# Engineering a nanobody against a resolvase/invertase-type recombinase

The target is a resolvase/invertase-type recombinase catalytic domain-containing protein from Streptomycetaceae.

Target sequence: MNHKTSVAYGYMRVFCDVTSQQVLAMEARIHRFAQVERLQLVSIYNEFVNGDQSVFNDLVTEVKRASAEVVIVPSLRHFSRNGLLQSLMLSRLEDAAGVEVLTLKEDGADREVPQ

Starting nanobody, numbered sequentially like the target: EVQLQASGGGLVQAGGSLRLSCAASGRNFSYYGVAWFRQAPGKEREFVTAISAKGRFTSYTDSVKGRFTISRDNAKNTVYLEMNSLKPEDTAVYYCATERVFNYEYYSREEEYDYWGQGTQVTVSS

Here is the predicted structure of the unmutated complex.
């Protein structure tokens, strides 16, 4: 039986007060998760412009093109702090390719603290 | 909003089997991770097992590994818990609960789950 490694992507929003070391630490955490779960982590998409979704829209397009199976986010606030928009963004990813969206950190936290 | 109904409990002898169901109404269950928790009389509620929204990730507490299997049928909006080789210490009220997104580090914590079913009693006689 042929077995193919599940394709995964990461998504994070880089908040204005987060250092480059904190960004690298969170990216390393996403890489470690992918290694442990034996996922093929293709790329981590970083959104830098506050309130912007252009990188997220690119991710949705890529997830659909690649038939990705997993998207990893540090927490749901990386989509949006607005609960309705957060839910809509989740649904867009899930509907694009049947993607399983996972978080690595506590849900409901208002603040991102990379490890 | 999601409303949950846990069912399938009952009295069974040790070594027997039961299948629990957690059915949802109101919304598409395929967007929610689901966990089972159980509470024996006089004890704190404890994590049993969880399954992610699309079913790609499952986890089990050590005492049930190899005996219990969680699965889901998203077309029927239902999550199942197959319980085999039941022991008297499995006696408890079993609750199903949902969370919007599976949290890889905290899926075993009650605080991660927003909606809870009322529970179904499982009694395993010796």
């Amino acid at each position: 039986m042929n077995h193919k490694t599940s394709v995964a992507y990461g998504y994070m929003r880089v908040f204005c007060d987060v250092t480059s070391q904190q960004v690298l630490a969170m990216e390393a955490r996403i890489h470690r998760f992918a290694q442990v779960e034996r996922l093929q982590l293709v790329s981590i998409y970083n959104e830098f412009v506050n309130g912007d979704q252009s990188v997220f829209n690119d991710l949705v397009t890529e997830v659909k093109r690649a038939s990705a199976e997993v998207v990893i986010v540090p927490s749901l606030r990386h989509f949006s702090r607005n609960g309705l928009l957060q839910s809509l963004m989740l649904s867009r990813l899930e509907d694009a390719a049947g993607v399983e969206v996972l978080t690595l950190k506590e849900d409901g936290a208002d603040r991102e603290v990379p490890q | 909003e999601v409303q949950l109904q846990a069912s399938g409990g009952g009295l069974v002898q040790a070594g027997g089997s039961l299948r629990l169901s957690c059915a949802a109404s109101g919304r598409n269950f395929s967007y929610y991770g689901v966990a089972w928790f159980r509470q024996a009389p006089g004890k704190e509620r404890e994590f049993v097992t969880a399954i992610s929204a699309k079913g790609r990730f499952t986890s089990y507490t050590d005492s049930v590994k190899g005996r219990f299997t969680i699965s889901r049928d998203n077309a029927k909006n239902t999550v199942y818990l197959e319980m085999n080789s039941l022991k008297p210490e499995d006696t408890a009220v079993y609750y199903c609960a949902t969370e919007r997104v599976f949290n890889y580090e905290y899926y075993s914590r009650e605080e991660e789950y927003d909606y809870w079913g009322q529970g179904t009693q499982v009694t395993v006689s010796s």

All structures and effects on binding here are computational predictions, not measurements.

1. The swaps R100->V/N103->W in CDR3 are computed to be unfavorable relative to the starting design. Originally, binder R100 rests against target L90 and forms a salt bridge with target E94, while binder N103 hydrogen-bonds to target T103. The variant has no reliable pose, so its contacts are unknown, although valine cannot supply that salt bridge.

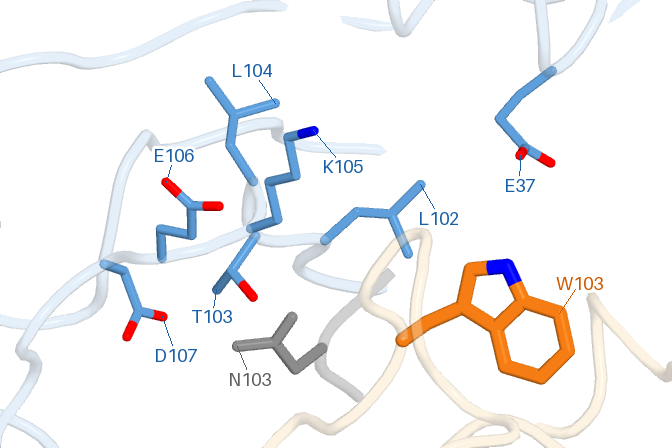
The N103->W swap near target T103, L104 and K105, with the old side chain gray, the new one orange and target residues blue. Only one of the repeated predictions is pictured each time, with dashes for its possible hydrogen bonds; only those that persist from model to model count as bonds in the text.

2. Placing tryptophans in CDR3 with F102->W/Y106->W is computed to be neutral, and the starting design stays. Binder W102 keeps the backbone hydrogen bond to target T103 but loses the packing against target L102. Binder W106 gives up tyrosine's contacts with target K105 and E106. The larger rings appear to offer no net benefit.

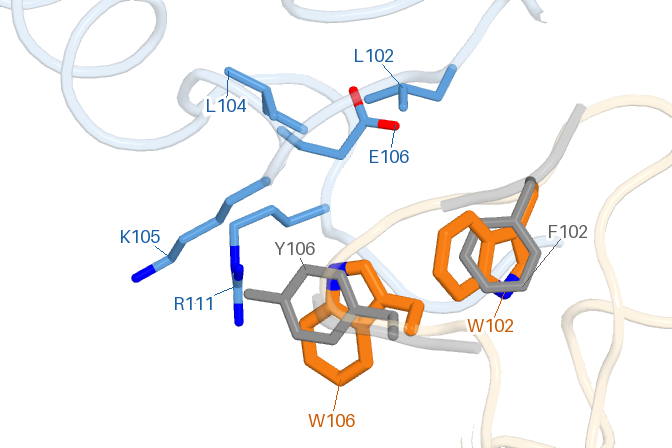
The F102->W/Y106->W swaps beside target L102, K105 and E106.

3. The CDR3 variant V101->F/Y106->S is computed to be strongly unfavorable. Binder V101 normally nestles among target L76, L90, V101 and L102, a hydrophobic patch suited to a small branched side chain. Phenylalanine may be too bulky there, while serine removes the ring lying against target K105 and E106. With no dependable pose, neither explanation can be checked.

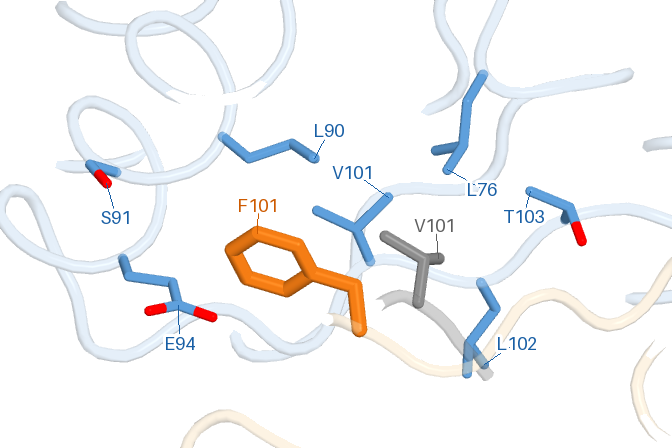
The V101->F swap among target L76, L90, V101 and L102.

4. With E99->Q/Y104->V in CDR3, the effect is computed to be favorable, and this variant becomes the running best. Binder V104 loses tyrosine's contacts with target E37, including a hydrogen bond, but touches target L102 as well as F33 and L104. Its backbone bond to target T103 survives. A compact nonpolar group may fit this surface better, though binder position 99, without a lasting target contact in either form, could contribute indirectly.

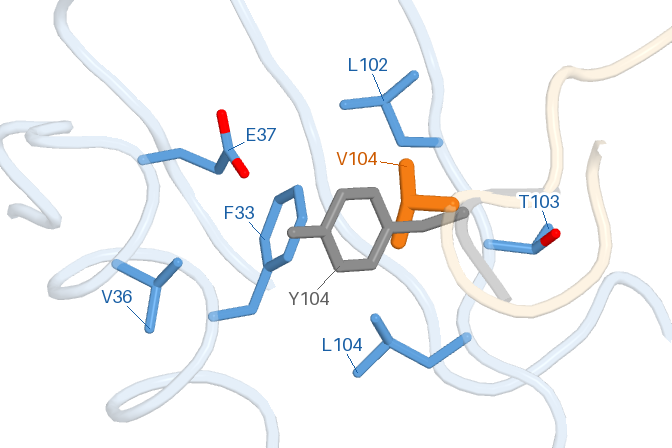
The Y104->V swap with target F33, E37, L102 and L104.

5. Spanning all three CDRs, Y31->G/S52->R/V101->P is computed to be unfavorable. Binder R52 gains a salt bridge to target E100, but binder G31 only grazes target E94, where tyrosine had rested. Binder P101 remains in the hydrophobic patch yet loses target L102, and binder F57 loses target F33 and L102. The lost packing may outweigh the new charge pair.

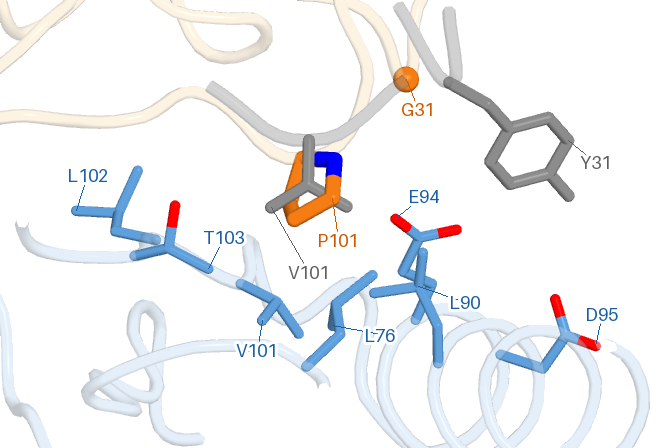
The Y31->G/V101->P swaps near target L76, L90 and E94.

6. In CDR2, A53->R/G55->L is computed to be strongly unfavorable. Binder R53 keeps its backbone hydrogen bond to target E100 and adds a bond to the backbone of target V99. Binder L55 loses glycine's faint contact with target E100. These contacts do not explain the result. Possibly the loop needs a backbone shape that glycine adopts more easily.

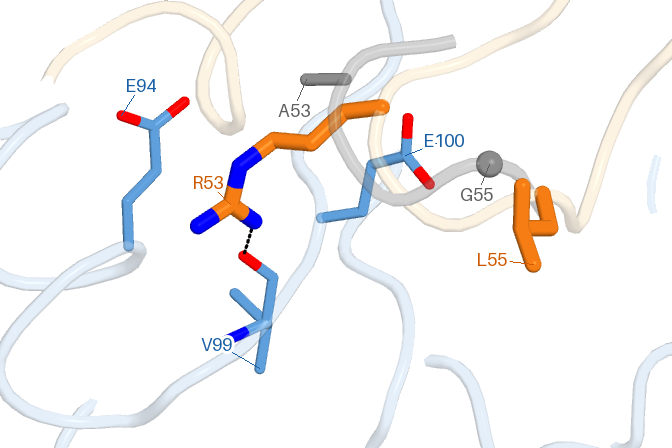
The A53->R/G55->L swaps beside target E94, V99 and E100.

7. The variant Y31->I/F57->Q, in CDR1 and CDR2, is computed to be strongly unfavorable. In the running best, binder Y31 leans on target E94, and binder F57 covers target F33, E37, L39, V70 and L102. Polar glutamine is plausibly a poor match for that mostly hydrophobic surface, but the variant cannot be placed with confidence.

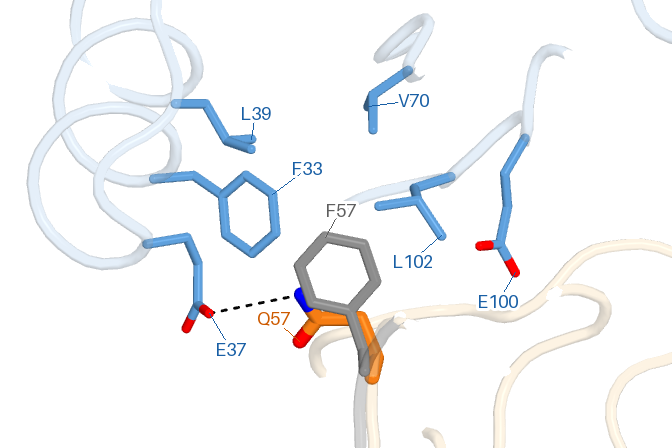
The F57->Q swap among target F33, E37, L39, V70 and L102.

8. Combining CDR1 and CDR3 swaps in Y31->K/F102->W is computed to be favorable, and both enter the running best. Binder K31 still lies against target E94, and now forms salt bridges with target E94 and D95 and a hydrogen bond to target S91. Binder W102 meets target L102 and T103 as phenylalanine did. A positive charge beside the acidic pair is a plausible explanation, though the swaps are not tested separately.

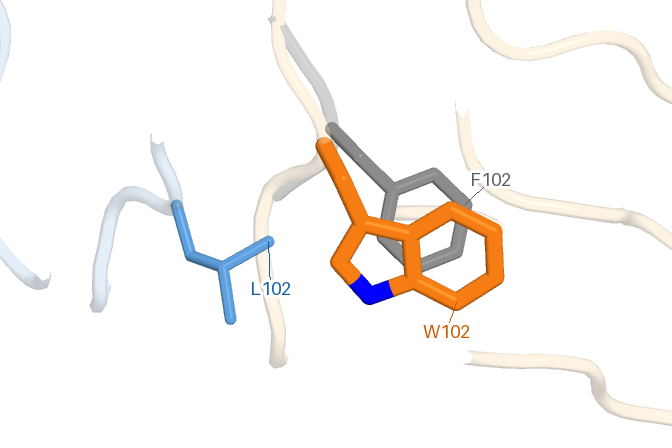
The F102->W swap next to target L102.

9. The CDR3 swaps W102->F/E105->Q/E111->K are computed to be neutral and are not kept. Either ring at binder position 102 reaches target L102. Binder Q105 replaces the salt bridge to target R29 with a hydrogen bond, and binder position 111 has no persistent target contact before or after. Target R29 thus seems to accept an uncharged polar partner.

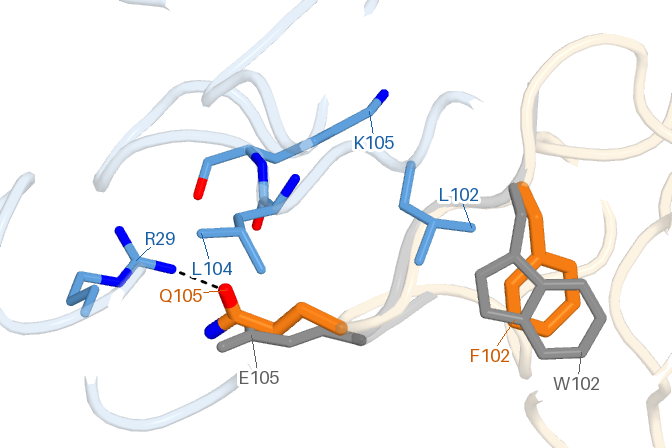
The W102->F/E105->Q swaps with target R29, L102 and L104.

10. Changing adjacent CDR2 residues with G55->L/R56->Y is computed to be strongly unfavorable. Binder R56 had formed salt bridges with target E69 and E100 and a hydrogen bond to the target E69 backbone, whereas tyrosine merely brushes target E100. Binder L55 gains contact with target E69 and V70 and a backbone bond to target E100. Losing the charge, the flexible glycine or both may be responsible.

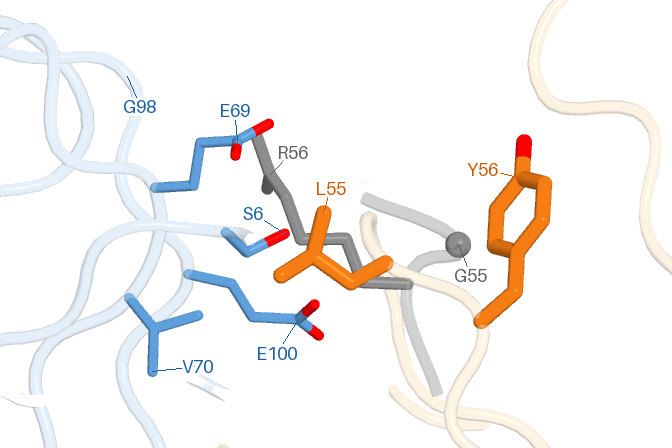
The G55->L/R56->Y swaps near target E69, V70 and E100.

11. For A53->G/N103->F/E105->D, in CDR2 and CDR3, the effect is computed to be unfavorable. Binder G53 preserves the backbone bond to target E100, but binder F103 loses asparagine's hydrogen bond to target T103. Binder D105 loses the salt bridge to target R29, perhaps because aspartate is too short. Binder V101 and V104 also part from target L102.

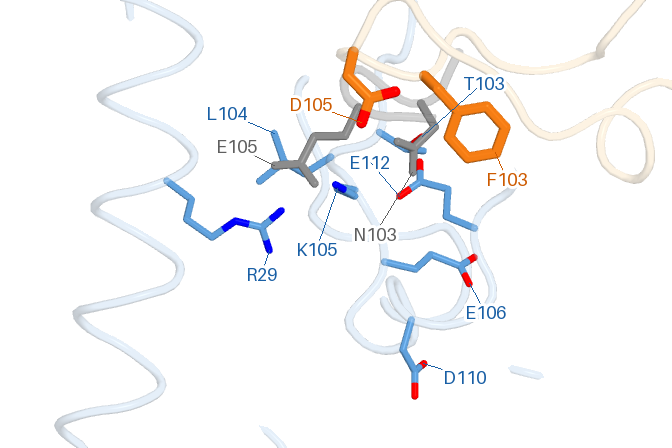
The N103->F/E105->D swaps with target R29, T103 and K105.

12. The polar CDR3 swaps V101->Q/V104->S are computed to be strongly unfavorable. Between them, the binder's valines had covered target F33, L76, L90, L102 and L104. No trustworthy pose emerges for the variant. Burying polar groups against such residues costs hydrogen bonds to water with little in return, which may account for the outcome.

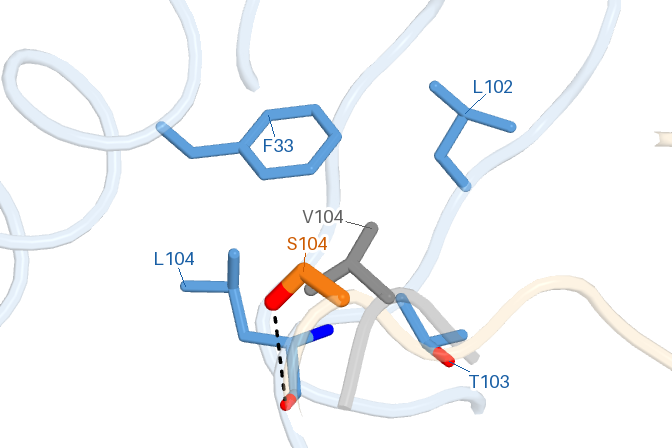
The V104->S swap among target F33, L102, T103 and L104.

13. Across CDR2 and CDR3, A53->S/G55->L/Y106->Q is computed to be unfavorable. Binder S53 adds a hydrogen bond to target E100, but binder R56 loses its salt bridge to that residue. Binder Q106 retains target K105 while losing E106, and binder L55 finds no steady partner. As in variants 6 and 10, replacing binder G55 accompanies a setback, although always alongside other swaps.

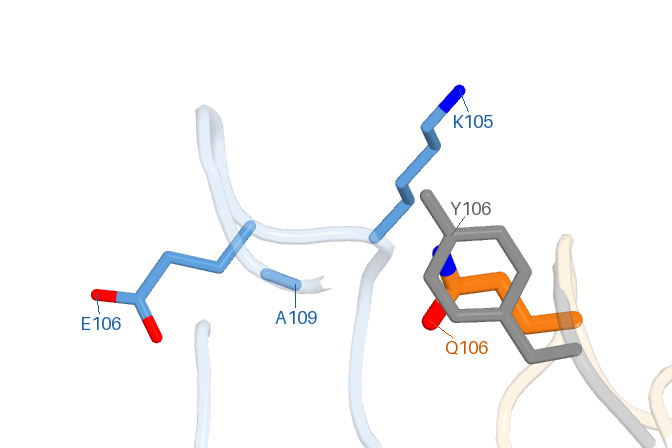
The Y106->Q swap beside target K105, E106 and A109.

14. The variant Q99->T/W102->P in CDR3 is computed to be unfavorable. Binder position 99 still makes no lasting contact, and binder P102 keeps both the contact with target L102 and backbone bonding to target T103. The contacts offer little explanation. Proline's rigid ring or the threonine may disturb the loop's preferred shape.

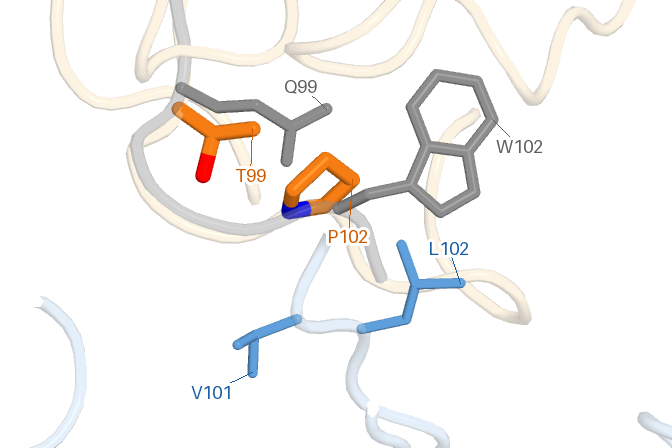
The Q99->T/W102->P swaps with target V101 and L102.

15. Introducing K31->R/Y106->L into CDR1 and CDR3 is computed to be neutral, leaving the running best unchanged. Binder R31 reproduces lysine's contacts with target S91, E94 and D95, suggesting that either positive side chain serves. Binder L106 stays against target K105 and releases target E106 at little apparent cost.

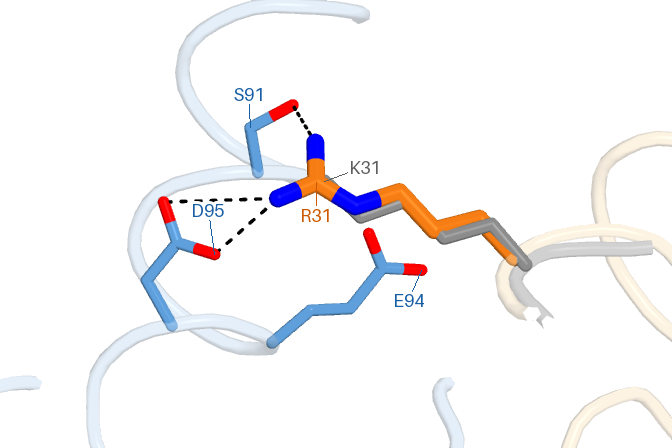
The K31->R swap near target S91, E94 and D95.

16. The CDR2 and CDR3 swaps S52->N/W102->F/E105->Q are computed to be favorable and pass into the running best. Binder N52 keeps serine's hydrogen bond to target E100 and also presses against it. Binder F102 holds the same contacts as tryptophan, and binder Q105 hydrogen-bonds to target R29. Binder K54 gains contacts with target G98 and V99, while salt bridges from binder K31 to target D95 and binder R56 to target E100 disappear. Comparison with variant 9 suggests that N52 helps seat CDR2, although that variant also carried E111->K.

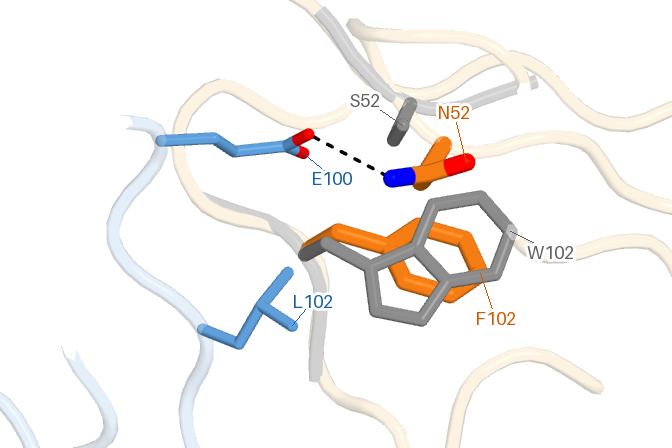
The S52->N/W102->F swaps beside target E100 and L102.

17. With F57->L/R100->K, in CDR2 and CDR3, the effect is computed to be strongly unfavorable. Binder L57 keeps contact with target E37 and adds target L102. Binder K100 loses arginine's salt bridge to target E94 and only skims target S87 and L90. Arginine's reach and broad charged tip may matter here, though a cost from removing the binder's F57 ring cannot be excluded.

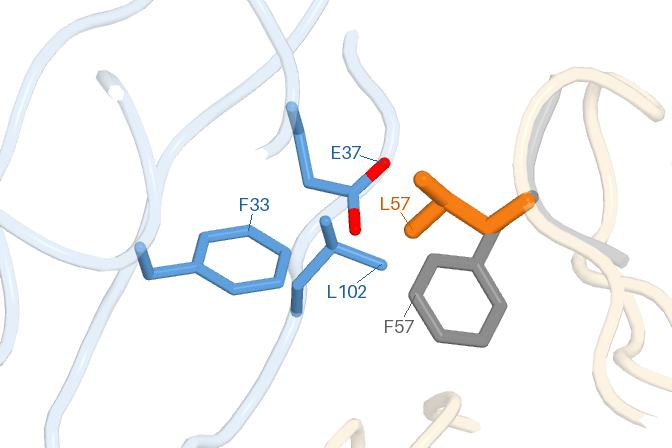
The F57->L swap with target F33, E37 and L102.

18. The CDR3 variant V104->F/E112->A is computed to be strongly unfavorable. Binder F104 keeps target F33, L102 and the backbone bond to target T103, but trades target L104 for E37. Binder A112 removes a negative charge near target E106, which would ordinarily be expected to help. Together with variant 4, this suggests that an aromatic ring suits binder position 104 less well than valine, though neither variant isolates the swap.

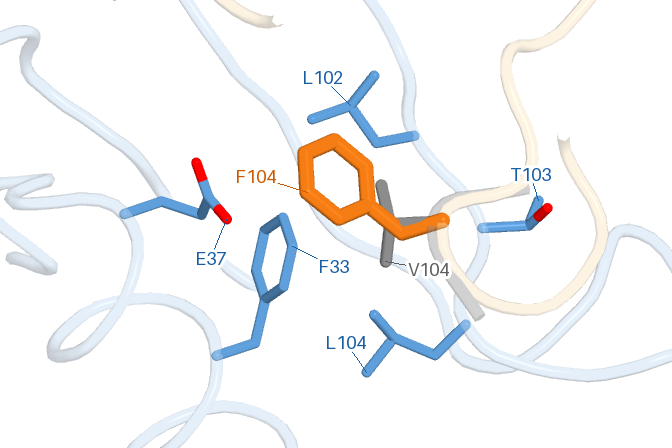
The V104->F swap among target F33, E37, L102 and L104.

The best design overall is variant 16, which carries Y31->K/S52->N/E99->Q/Y104->V/E105->Q, with binder position 102 back at its original phenylalanine. It is computed to be far more favorable than the start, and its interface is predicted with confidence.

Final nanobody: EVQLQASGGGLVQAGGSLRLSCAASGRNFSKYGVAWFRQAPGKEREFVTAINAKGRFTSYTDSVKGRFTISRDNAKNTVYLEMNSLKPEDTAVYYCATQRVFNVQYYSREEEYDYWGQGTQVTVSS

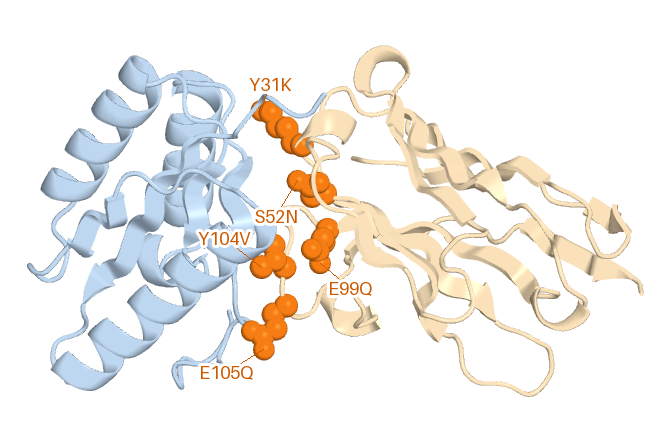
The final complex, with the target pale blue, the binder pale orange and side chains that differ from the start as orange spheres.

Against this target, the predictions favor a CDR3 that pairs its backbone with target T103 through binder positions 102 and 104 and covers the surrounding hydrophobic surface. Compact valines suit binder positions 101 and 104, while phenylalanine or tryptophan serves at 102.

Around that core, they favor lysine or arginine at binder position 31 and arginine at 100, both facing target E94. The preferred CDR2 has a small hydrogen-bonding residue, N52, toward target E100, and retains binder G55, R56 and F57. Binder position 103 appears to suit a polar side chain such as asparagine, and 105 takes glutamine or glutamate, long enough to reach target R29. Binder position 106 seems more tolerant.

The predictions argue against polar or aromatic replacements for the binder's valines at 101 and 104, proline at 101 or 102, leucine at 55, and removal of binder R56, F57 or R100. Because every variant combines swaps, these preferences for individual positions remain inferences.